# Reshaping an antibody against acyl carrier protein

The target is an acyl carrier protein, one of a family of small proteins that ferry acyl chains between enzymes. The site is mostly helical and rich in acidic side chains, with hydrophobic residues scattered among them.

Target sequence: MTTTPSQGGSQTAPTAQTAQGSPRELLETTLREIVPDASLDGVSGDADLRETFELDSLDFVELVERLGKRAGFRIEDDDADQLRTINTATAFLSRGMRRTG

Starting antibody Fv: VH: EVQLVQSGAEVKKPGSSVKVSCKASGGLSNRYLISWVRQAPGQGLEWMGGILLPLGATNYAQKFQGRVTITADESTSTAYMELSSLRSEDTAVYYCARYPKRHVGSGDYDHSWGQGTLVTVSS VL: NFMLTQPHSVSESPGKTVTISCTRSSGSIGYNDVYWYQQRPGSAPTTVIYRNTNRPSGVPDRFSGSIDSSSNSASLTISGLKTEDEADYYCQSNGVITIHWVFGGGTKLTVL

Folding the sequences together gives this model.
Amino acid sequence: MTTTPSQGGSQTAPTAQTAQGSPRELLETTLREIVPDASLDGVSGDADLRETFELDSLDFVELVERLGKRAGFRIEDDDADQLRTINTATAFLSRGMRRTG
Amino acid sequence: EVQLVQSGAEVKKPGSSVKVSCKASGGLSNRYLISWVRQAPGQGLEWMGGILLPLGATNYAQKFQGRVTITADESTSTAYMELSSLRSEDTAVYYCARYPKRHVGSGDYDHSWGQGTLVTVSS
Amino acid sequence: NFMLTQPHSVSESPGKTVTISCTRSSGSIGYNDVYWYQQRPGSAPTTVIYRNTNRPSGVPDRFSGSIDSSSNSASLTISGLKTEDEADYYCQSNGVITIHWVFGGGTKLTVL
């Protein structure tokens, strides 16, 4: 049951990870402020974040507030759908972080 | 056990303001929402607004935007709701309610409701 | 931006089972968690179901909550009805990205 996750092989986007920490790392660190045991390892990138980590709506509001602060850009109500899964959230954060800096 | 104790009943004139307090016996240090809900005589529950602690983020129902202010004082473990420009239709029982976030450090996961504060607005 | 609709009243005999519905007007009922509150006359509300199906400590297991995506509704079911269950019952749901509560209109349960 413990054969993976494999950290190796992720050589395609090292620059984003190096400069500001990867969007995935930012998401995981922020999630852990709300769910201390949270880990993105072994979670499908298409899995719903709220369902996976059992976030109620108040947890999610806090997550979004903290993500915006860490990422250095404003996250608005219209962005809610882009924060649904690991894949969409990391893509959204990556775009926002690139535009600011 | 966390209990929410509210300030006593008030009688107010139209055009004045009221500020209702809500003291949490277990403190306000845990991560939770304090929500304010009112109930006019013979009516249902109506959400007015809330404050997410400890962040202090607030939001208000559209109906009360501009007339309601919700605050909290951690040093006294007390939340407040102030409603201004009172009208007779603001006569109601006002409740505070604690909504603990799922991921709190204590074992307290239940909602708590205050006992209610009757505010009567009459001329 | 959505409403929760409850029947105005329901009644049933002691020992029987009653179900109180809570239908969401737009968006999926499963999108946000649903809470149920009991309010006896002259008293503050108390929570009987949190996050769709969970009972707070001290709430009898004859109270249960459920979600039905096909009817876009939540339900509170009370089995083995007792006269002490006579009360108003409210469902409530939360907003997605903002601090926002929506209450149903309330259901008066009469135990005859």
């Amino acid at each position: 049951m413990t054969t993976t996750p494999s950290q190796g092989g992720s050589q395609t986007a090292p620059t984003a990870q190096t400069a500001q920490g990867s969007p995935r790392e930012l998401l995981e660190t922020t999630l852990r402020e709300i769910v201390p045991d949270a880990s993105l390892d072994g979670v499908s990138g298409d899995a719903d974040l709220r369902e996976t980590f059992e976030l109620d709506s108040l947890d999610f509001v806090e997550l979004v507030e903290r993500l915006g602060k860490r990422a250095g850009f404003r996250i608005e109500d219209d962005d809610a759908d882009q924060l649904r899964t690991i894949n969409t959230a990391t893509a959204f954060l990556s775009r926002g972080m690139r535009r600011t800096g | 056990e966390v209990q929410l104790v509210q300030s006593g009943a008030e009688v107010k004139k139209p055009g004045s303001s009221v500020k209702v307090s809500c003291k949490a016996s277990g403190g306000l240090s845990n991560r939770y929402l304090i929500s304010w809900v009112r109930q006019a005589p013979g009516q249902g529950l109506e959400w007015m607004g809330g404050i997410l602690l400890p962040l202090g983020a607030t939001n208000y129902a559209q109906k009360f935007q501009g007339r309601v202010t919700i605050t909290a004082d951690e040093s006294t473990s007390t939340a407040y709701m102030e409603l201004s420009s009172l009208r007779s239709e603001d006569t109601a029982v006002y409740y505070c309610a604690r909504y603990p976030k799922r991921h709190v450090g204590s074992g307290d996961y239940d909602h708590s409701w205050g006992q209610g504060t009757l505010v009567t607005v009459s001329s | 931006n959505f409403m929760l609709t409850q029947p105005h009243s329901v009644s049933e005999s002691p020992g029987k089972t009653v179900t109180i519905s809570c239908t969401r007007s737009s968006g999926s009922i499963g999108y946000n968690d649903v809470y149920w509150y009991q309010q006896r006359p002259g008293s503050a509300p108390t929570t009987v179901i949190y996050r769709n199906t969970n009972r707070p400590s001290g709430v009898p297991d004859r109270f249960s909550g459920s979600i039905d995506s096909s009817s876009n509704s939540a339900s509170l079911t009370i089995s083995g009805l007792k006269t002490e269950d006579e009360a108003d019952y409210y469902c409530q749901s939360n907003g997605v990205i903002t601090i926002h509560w929506v209450f149903g209109g309330g259901t008066k349960l009469t135990v005859l």

Binder residues are marked heavy or light, and all others belong to the target. Numbering runs sequentially along each chain. Every structure, and every gain, loss or tie in affinity, is a computed estimate rather than a measurement. Each candidate makes one replacement in the incumbent, the best design so far.

## Light I97T

Predicted affinity after light I97T stands about level with that of the starting design, which remains the incumbent. In CDR-L3, the isoleucine rests against V64, D77 and A80. Threonine keeps these neighbors and adds hydrogen bonds to D77 and the E76 backbone, perhaps just repaying the cost of burying a hydroxyl.

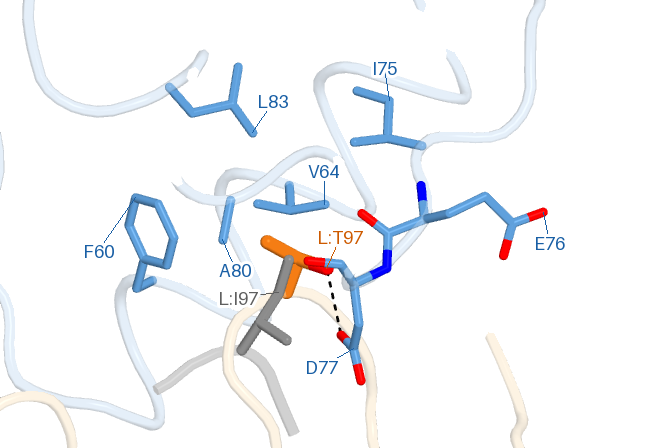
Light I97T, with the old side chain gray, the new one orange, and target residues including V64, E76, D77 and A80 blue. Throughout, dashed lines are the polar contacts of just the one model drawn; the discussion ignores those that don't recur across predictions.

## Heavy R31I

The modelled interaction with the target is essentially unaffected by heavy R31I, so the incumbent stays. This CDR-H1 position gives up a salt bridge to E62, and isoleucine finds no lasting partner. Heavy Y32 may compensate by meeting L58 and hydrogen bonding to E62.

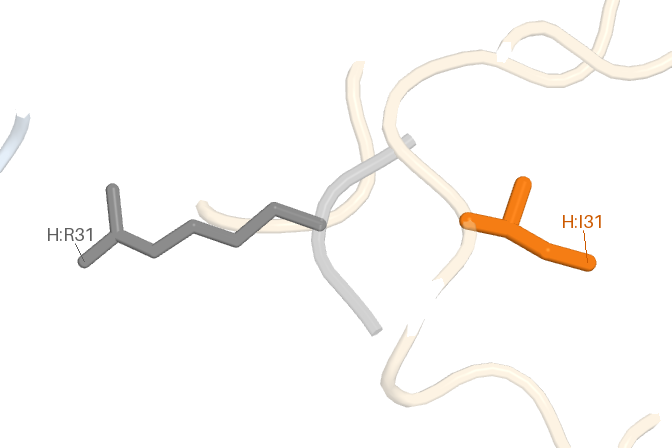
Heavy R31I, with the old binder laid onto the new pose and no target residue near enough to draw.

## Light N94L

Light N94L seems to enhance predicted affinity greatly, and this candidate becomes the incumbent. The CDR-L3 asparagine only grazes S57, whereas leucine settles against both S57 and L58, plausibly shielding hydrophobic surface from water. Contacts also form between heavy L55 and R66, light V96 and D77, and light I99 and E65.

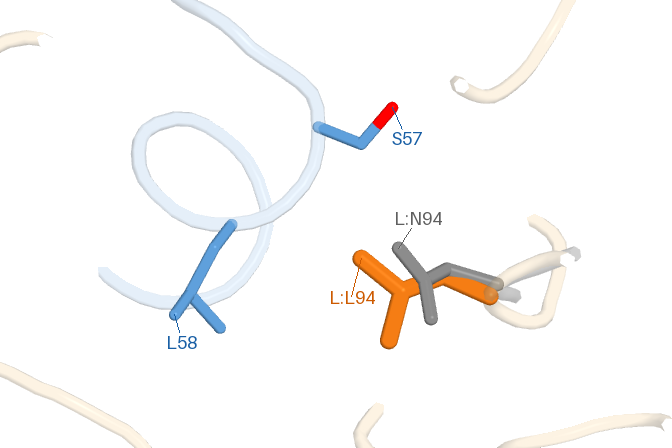
Light N94L beside S57 and L58, with the old binder laid onto the new pose.

## Light Y31S

The light Y31S candidate's affinity is estimated to be lower than the incumbent's. The CDR-L1 backbone still hydrogen bonds to R50, but serine cannot cover R50 and A80 as tyrosine does. That lost packing may be the cost, although contacts also shift around light V96.

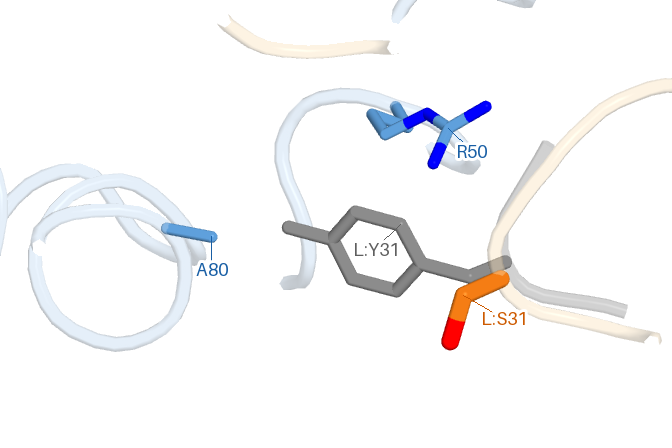
Light Y31S beside R50 and A80.

## Heavy L52F

Computed affinity after heavy L52F falls far below the incumbent's. The CDR-H2 leucine lies against E62 and E65, while phenylalanine meets only E62. Glutamate offers a short hydrocarbon stem for packing, and a rigid ring may fit poorly across this pair.

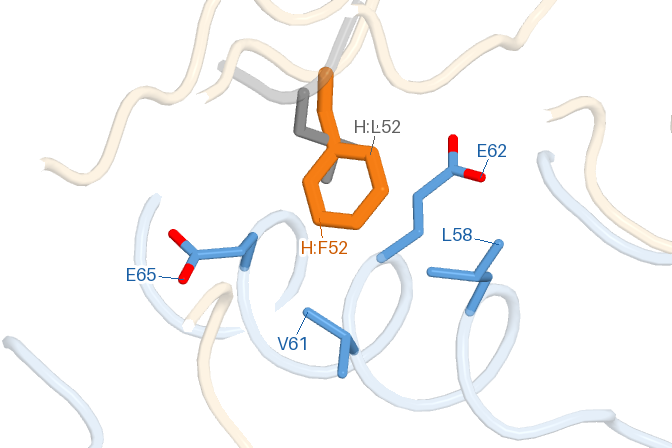
Heavy L52F among L58, V61, E62 and E65.

## Light V96P

The predicted interaction is little changed by light V96P, which is not kept. Proline preserves valine's contact with D77, and the backbone gains a hydrogen bond to R50. The contacts do not explain why that brings no benefit.

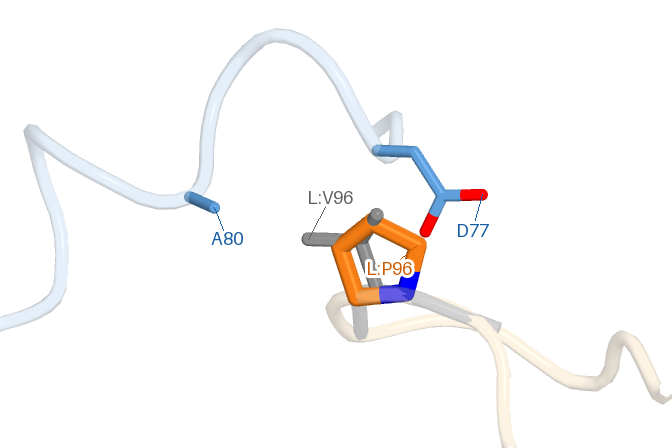
Light V96P near D77 and A80.

## Heavy A57R

Heavy A57R appears to diminish modelled affinity sharply. Alanine sits against E65, and arginine adds a salt bridge to that contact. However, light T98 loses its packing with E76, and light I99 with E65. The longer side chain may disturb CDR-L3 more than the charge pairing is worth.

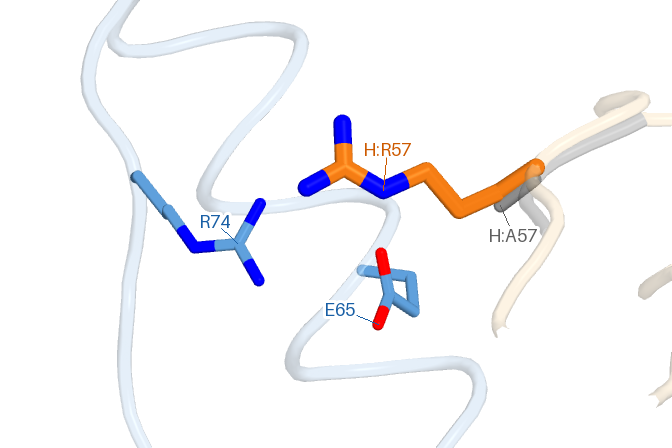
Heavy A57R with E65 and R74.

## Light L94T

With light L94T, affinity is estimated to be lower than the incumbent's. Threonine keeps the contact with S57 but no longer reaches L58. The original asparagine also misses L58, which suggests that leucine's advantage lies in its nonpolar reach.

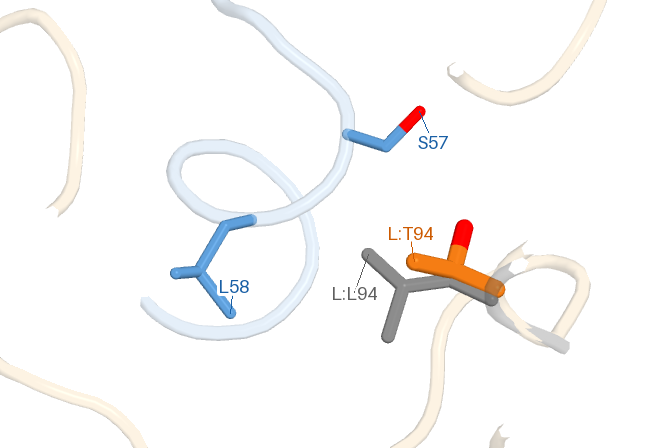
Light L94T beside S57 and L58.

## Heavy L52N

Predicted affinity after heavy L52N stands far below the incumbent's. Where leucine leans on E62 and E65, asparagine merely brushes E62. Light I99 gains V61, while light T98 loses its packing with E76. A polar amide seems a poor substitute for leucine despite its similar size.

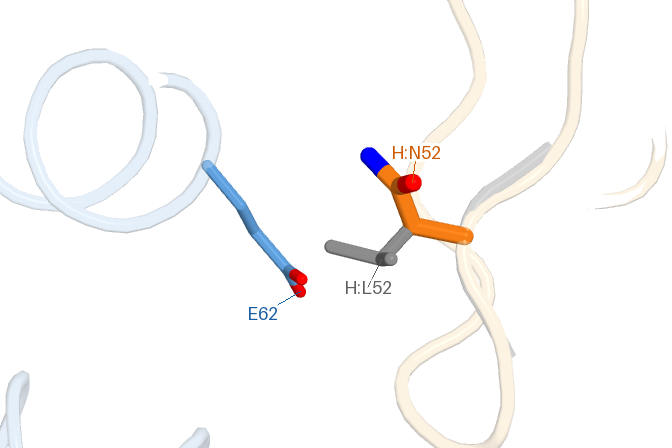
Heavy L52N near E62, with the old binder laid onto the new pose.

## Heavy L52V

The computed interaction suffers badly with heavy L52V. This candidate cannot be placed reliably on the target, so its contacts offer no explanation. Valine may be too short to span E62 and E65; together with phenylalanine, it suggests that hydrophobicity alone is insufficient here.

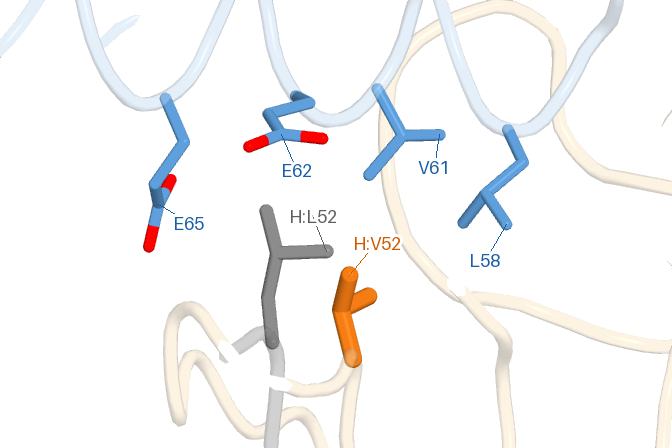
Heavy L52V with L58, V61, E62 and E65.

## Light T98S

Light T98S seems to leave predicted affinity intact, and the incumbent stays. Threonine nestles against E76 and D77, hydrogen bonding to D77 through both backbone and side chain. Serine loses the packing but keeps these bonds, hinting that the methyl group is dispensable.

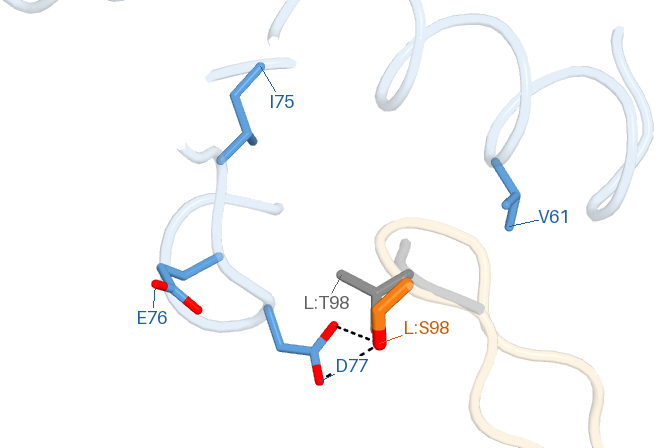
Light T98S near V61, I75, E76 and D77.

## Light T98A

The light T98A candidate's affinity is estimated to be far lower than the incumbent's. Alanine retains only the backbone hydrogen bond to D77. Light V96 and light I97 also lose contacts with D77, but they do so with serine too, which points to the missing hydroxyl as the likely cause.

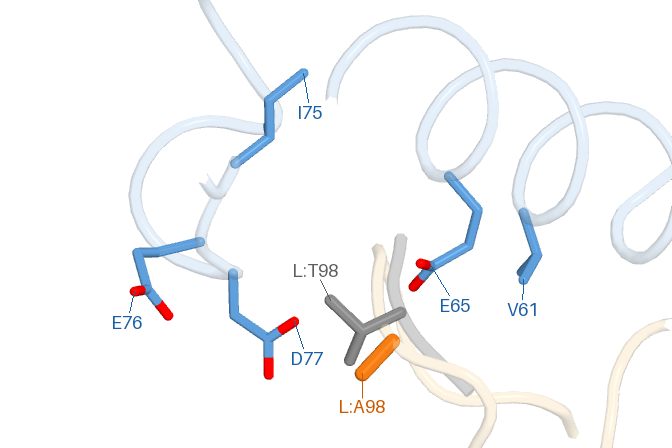
Light T98A near E65, I75, E76 and D77.

## Light G95R

Modelled affinity after light G95R stands above the incumbent's, and the replacement is carried forward. Glycine has no stable target contact, whereas arginine forms a salt bridge with D77. Repacking may contribute too: light L94 gains V61 and light W101 gains L58, while heavy Y99 leaves L58.

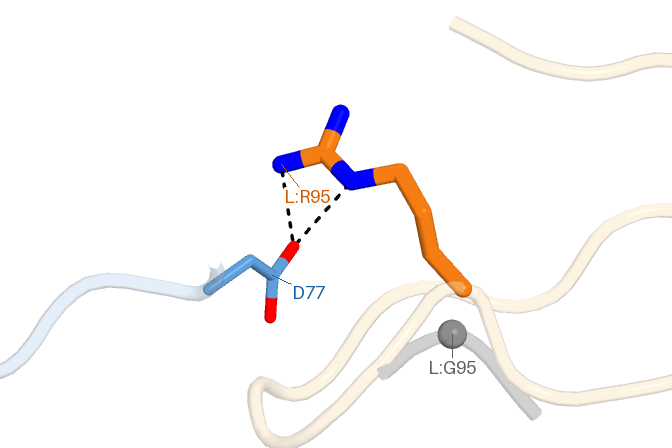
Light G95R beside D77.

## Light N32S

The predicted interaction suffers greatly with light N32S. The CDR-L1 asparagine lies against S57 and hydrogen bonds to it, while serine only skims S57 and R50, probably because it is too short. CDR-L3 also loses contacts with V61 and D77.

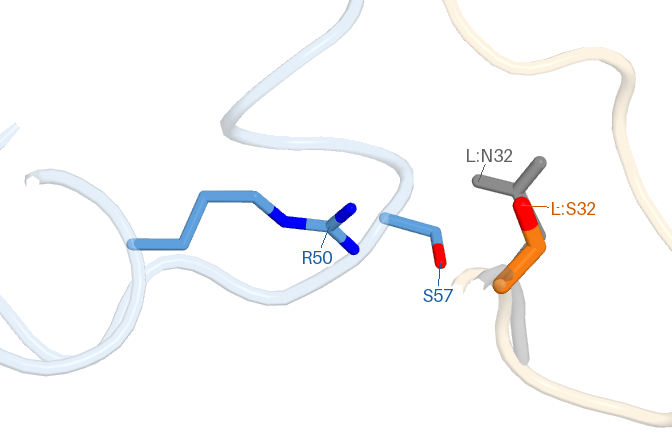
Light N32S with R50 and S57.

## Light I99N

Light I99N appears to diminish computed affinity severely. Isoleucine rests on E65, but asparagine meets V61 instead. Light L94 loses V61 and light N32 loses its hydrogen bond to S57, so a polar group here may unsettle the surrounding fit.

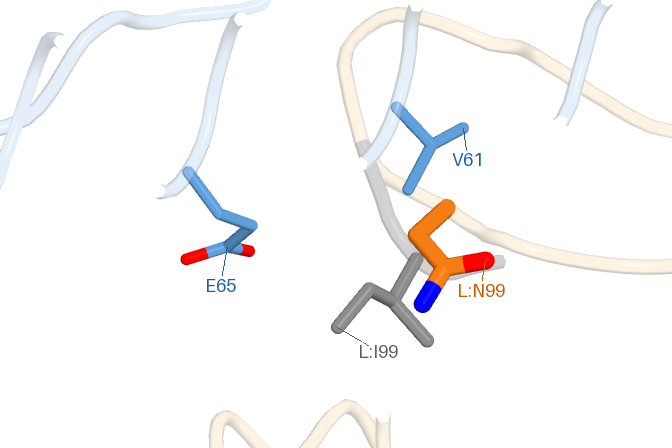
Light I99N near V61 and E65.

## Light V96A

The light V96A candidate's affinity is estimated to be higher than the incumbent's, and it takes over. Alanine touches D77 as valine does. Elsewhere, heavy Y99 regains L58 and light N32 adds a hydrogen bond to R50, though light I97 loses its packing with D77. The smaller side chain may let neighboring loops settle better.

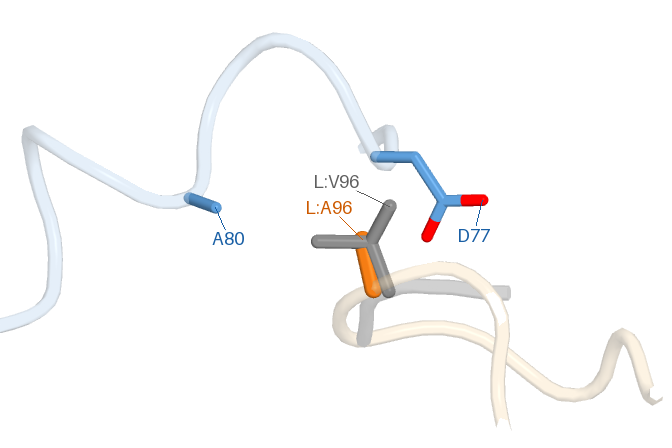
Light V96A near D77 and A80.

## Light I97T in a new background

Predicted affinity after light I97T now stands far below the incumbent's. Here isoleucine fits against F60, V64, E76 and A80. Threonine makes the same hydrogen bonds as before but gives up F60, while light Y31 and light N32 lose contacts with R50. A once neutral replacement may turn costly because isoleucine now has more hydrophobic packing to lose.

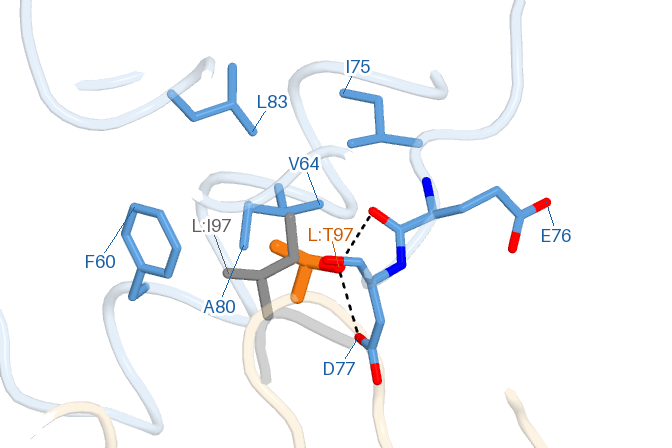
Light I97T among F60, V64, E76, D77 and A80.

## Light T98H

The modelled interaction suffers with light T98H, which is set aside. Histidine touches R74 and hydrogen bonds to E65 and the I75 backbone, but abandons threonine's bonds to D77. Light N32 also loses contacts with R50 and S57. The new partners apparently do not repay these losses.

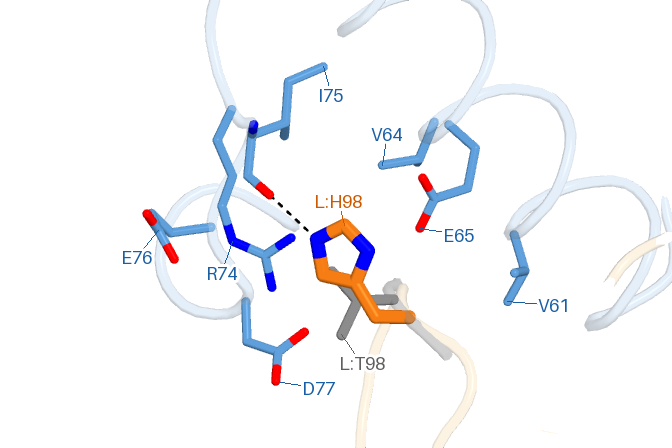
Light T98H among E65, R74, I75, E76 and D77.

## The final design

The best design combines light N94L, light G95R and light V96A, all in CDR-L3. It is predicted to bind far better than the start, and its interface is modelled with confidence.

Final sequence: VH: EVQLVQSGAEVKKPGSSVKVSCKASGGLSNRYLISWVRQAPGQGLEWMGGILLPLGATNYAQKFQGRVTITADESTSTAYMELSSLRSEDTAVYYCARYPKRHVGSGDYDHSWGQGTLVTVSS VL: NFMLTQPHSVSESPGKTVTISCTRSSGSIGYNDVYWYQQRPGSAPTTVIYRNTNRPSGVPDRFSGSIDSSSNSASLTISGLKTEDEADYYCQSLRAITIHWVFGGGTKLTVL

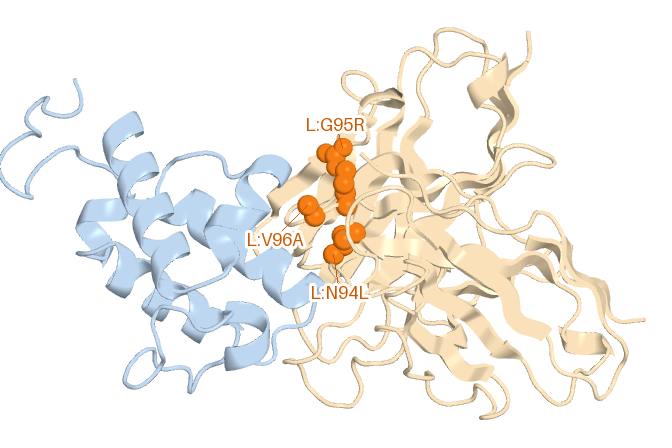
The whole final complex, with the target pale blue, the binder pale orange and side chains that differ from the start as orange spheres.

## What this target wants

The predictions favor nonpolar side chains of the right shape on this acidic surface. Leucine suits light 94 beside S57 and V61, isoleucine suits light 97 against F60, V64 and A80, and light I99 covers E65. At heavy 52, leucine across E62 and E65 fares far better than the aromatic, shorter or polar alternatives tried.

They also favor well-placed polar groups: arginine at light 95 and a small hydroxyl side chain at light 98 for D77, asparagine at light 32 for S57, and tyrosine at light 31 against R50. Alanine is preferred at light 96. In CDR-H3, heavy K101 pairs with E62, heavy R102 meets E54 and heavy H103 bonds to D59, though no candidate tests them.

The predictions argue against shortening light Y31 or light N32, removing the hydroxyl at light 98, or making the final design's hydrophobic contacts polar. Positive charge needs care even on an acidic target: arginine forms a salt bridge at both light 95 and heavy 57, yet at heavy 57 the small alanine is strongly favored.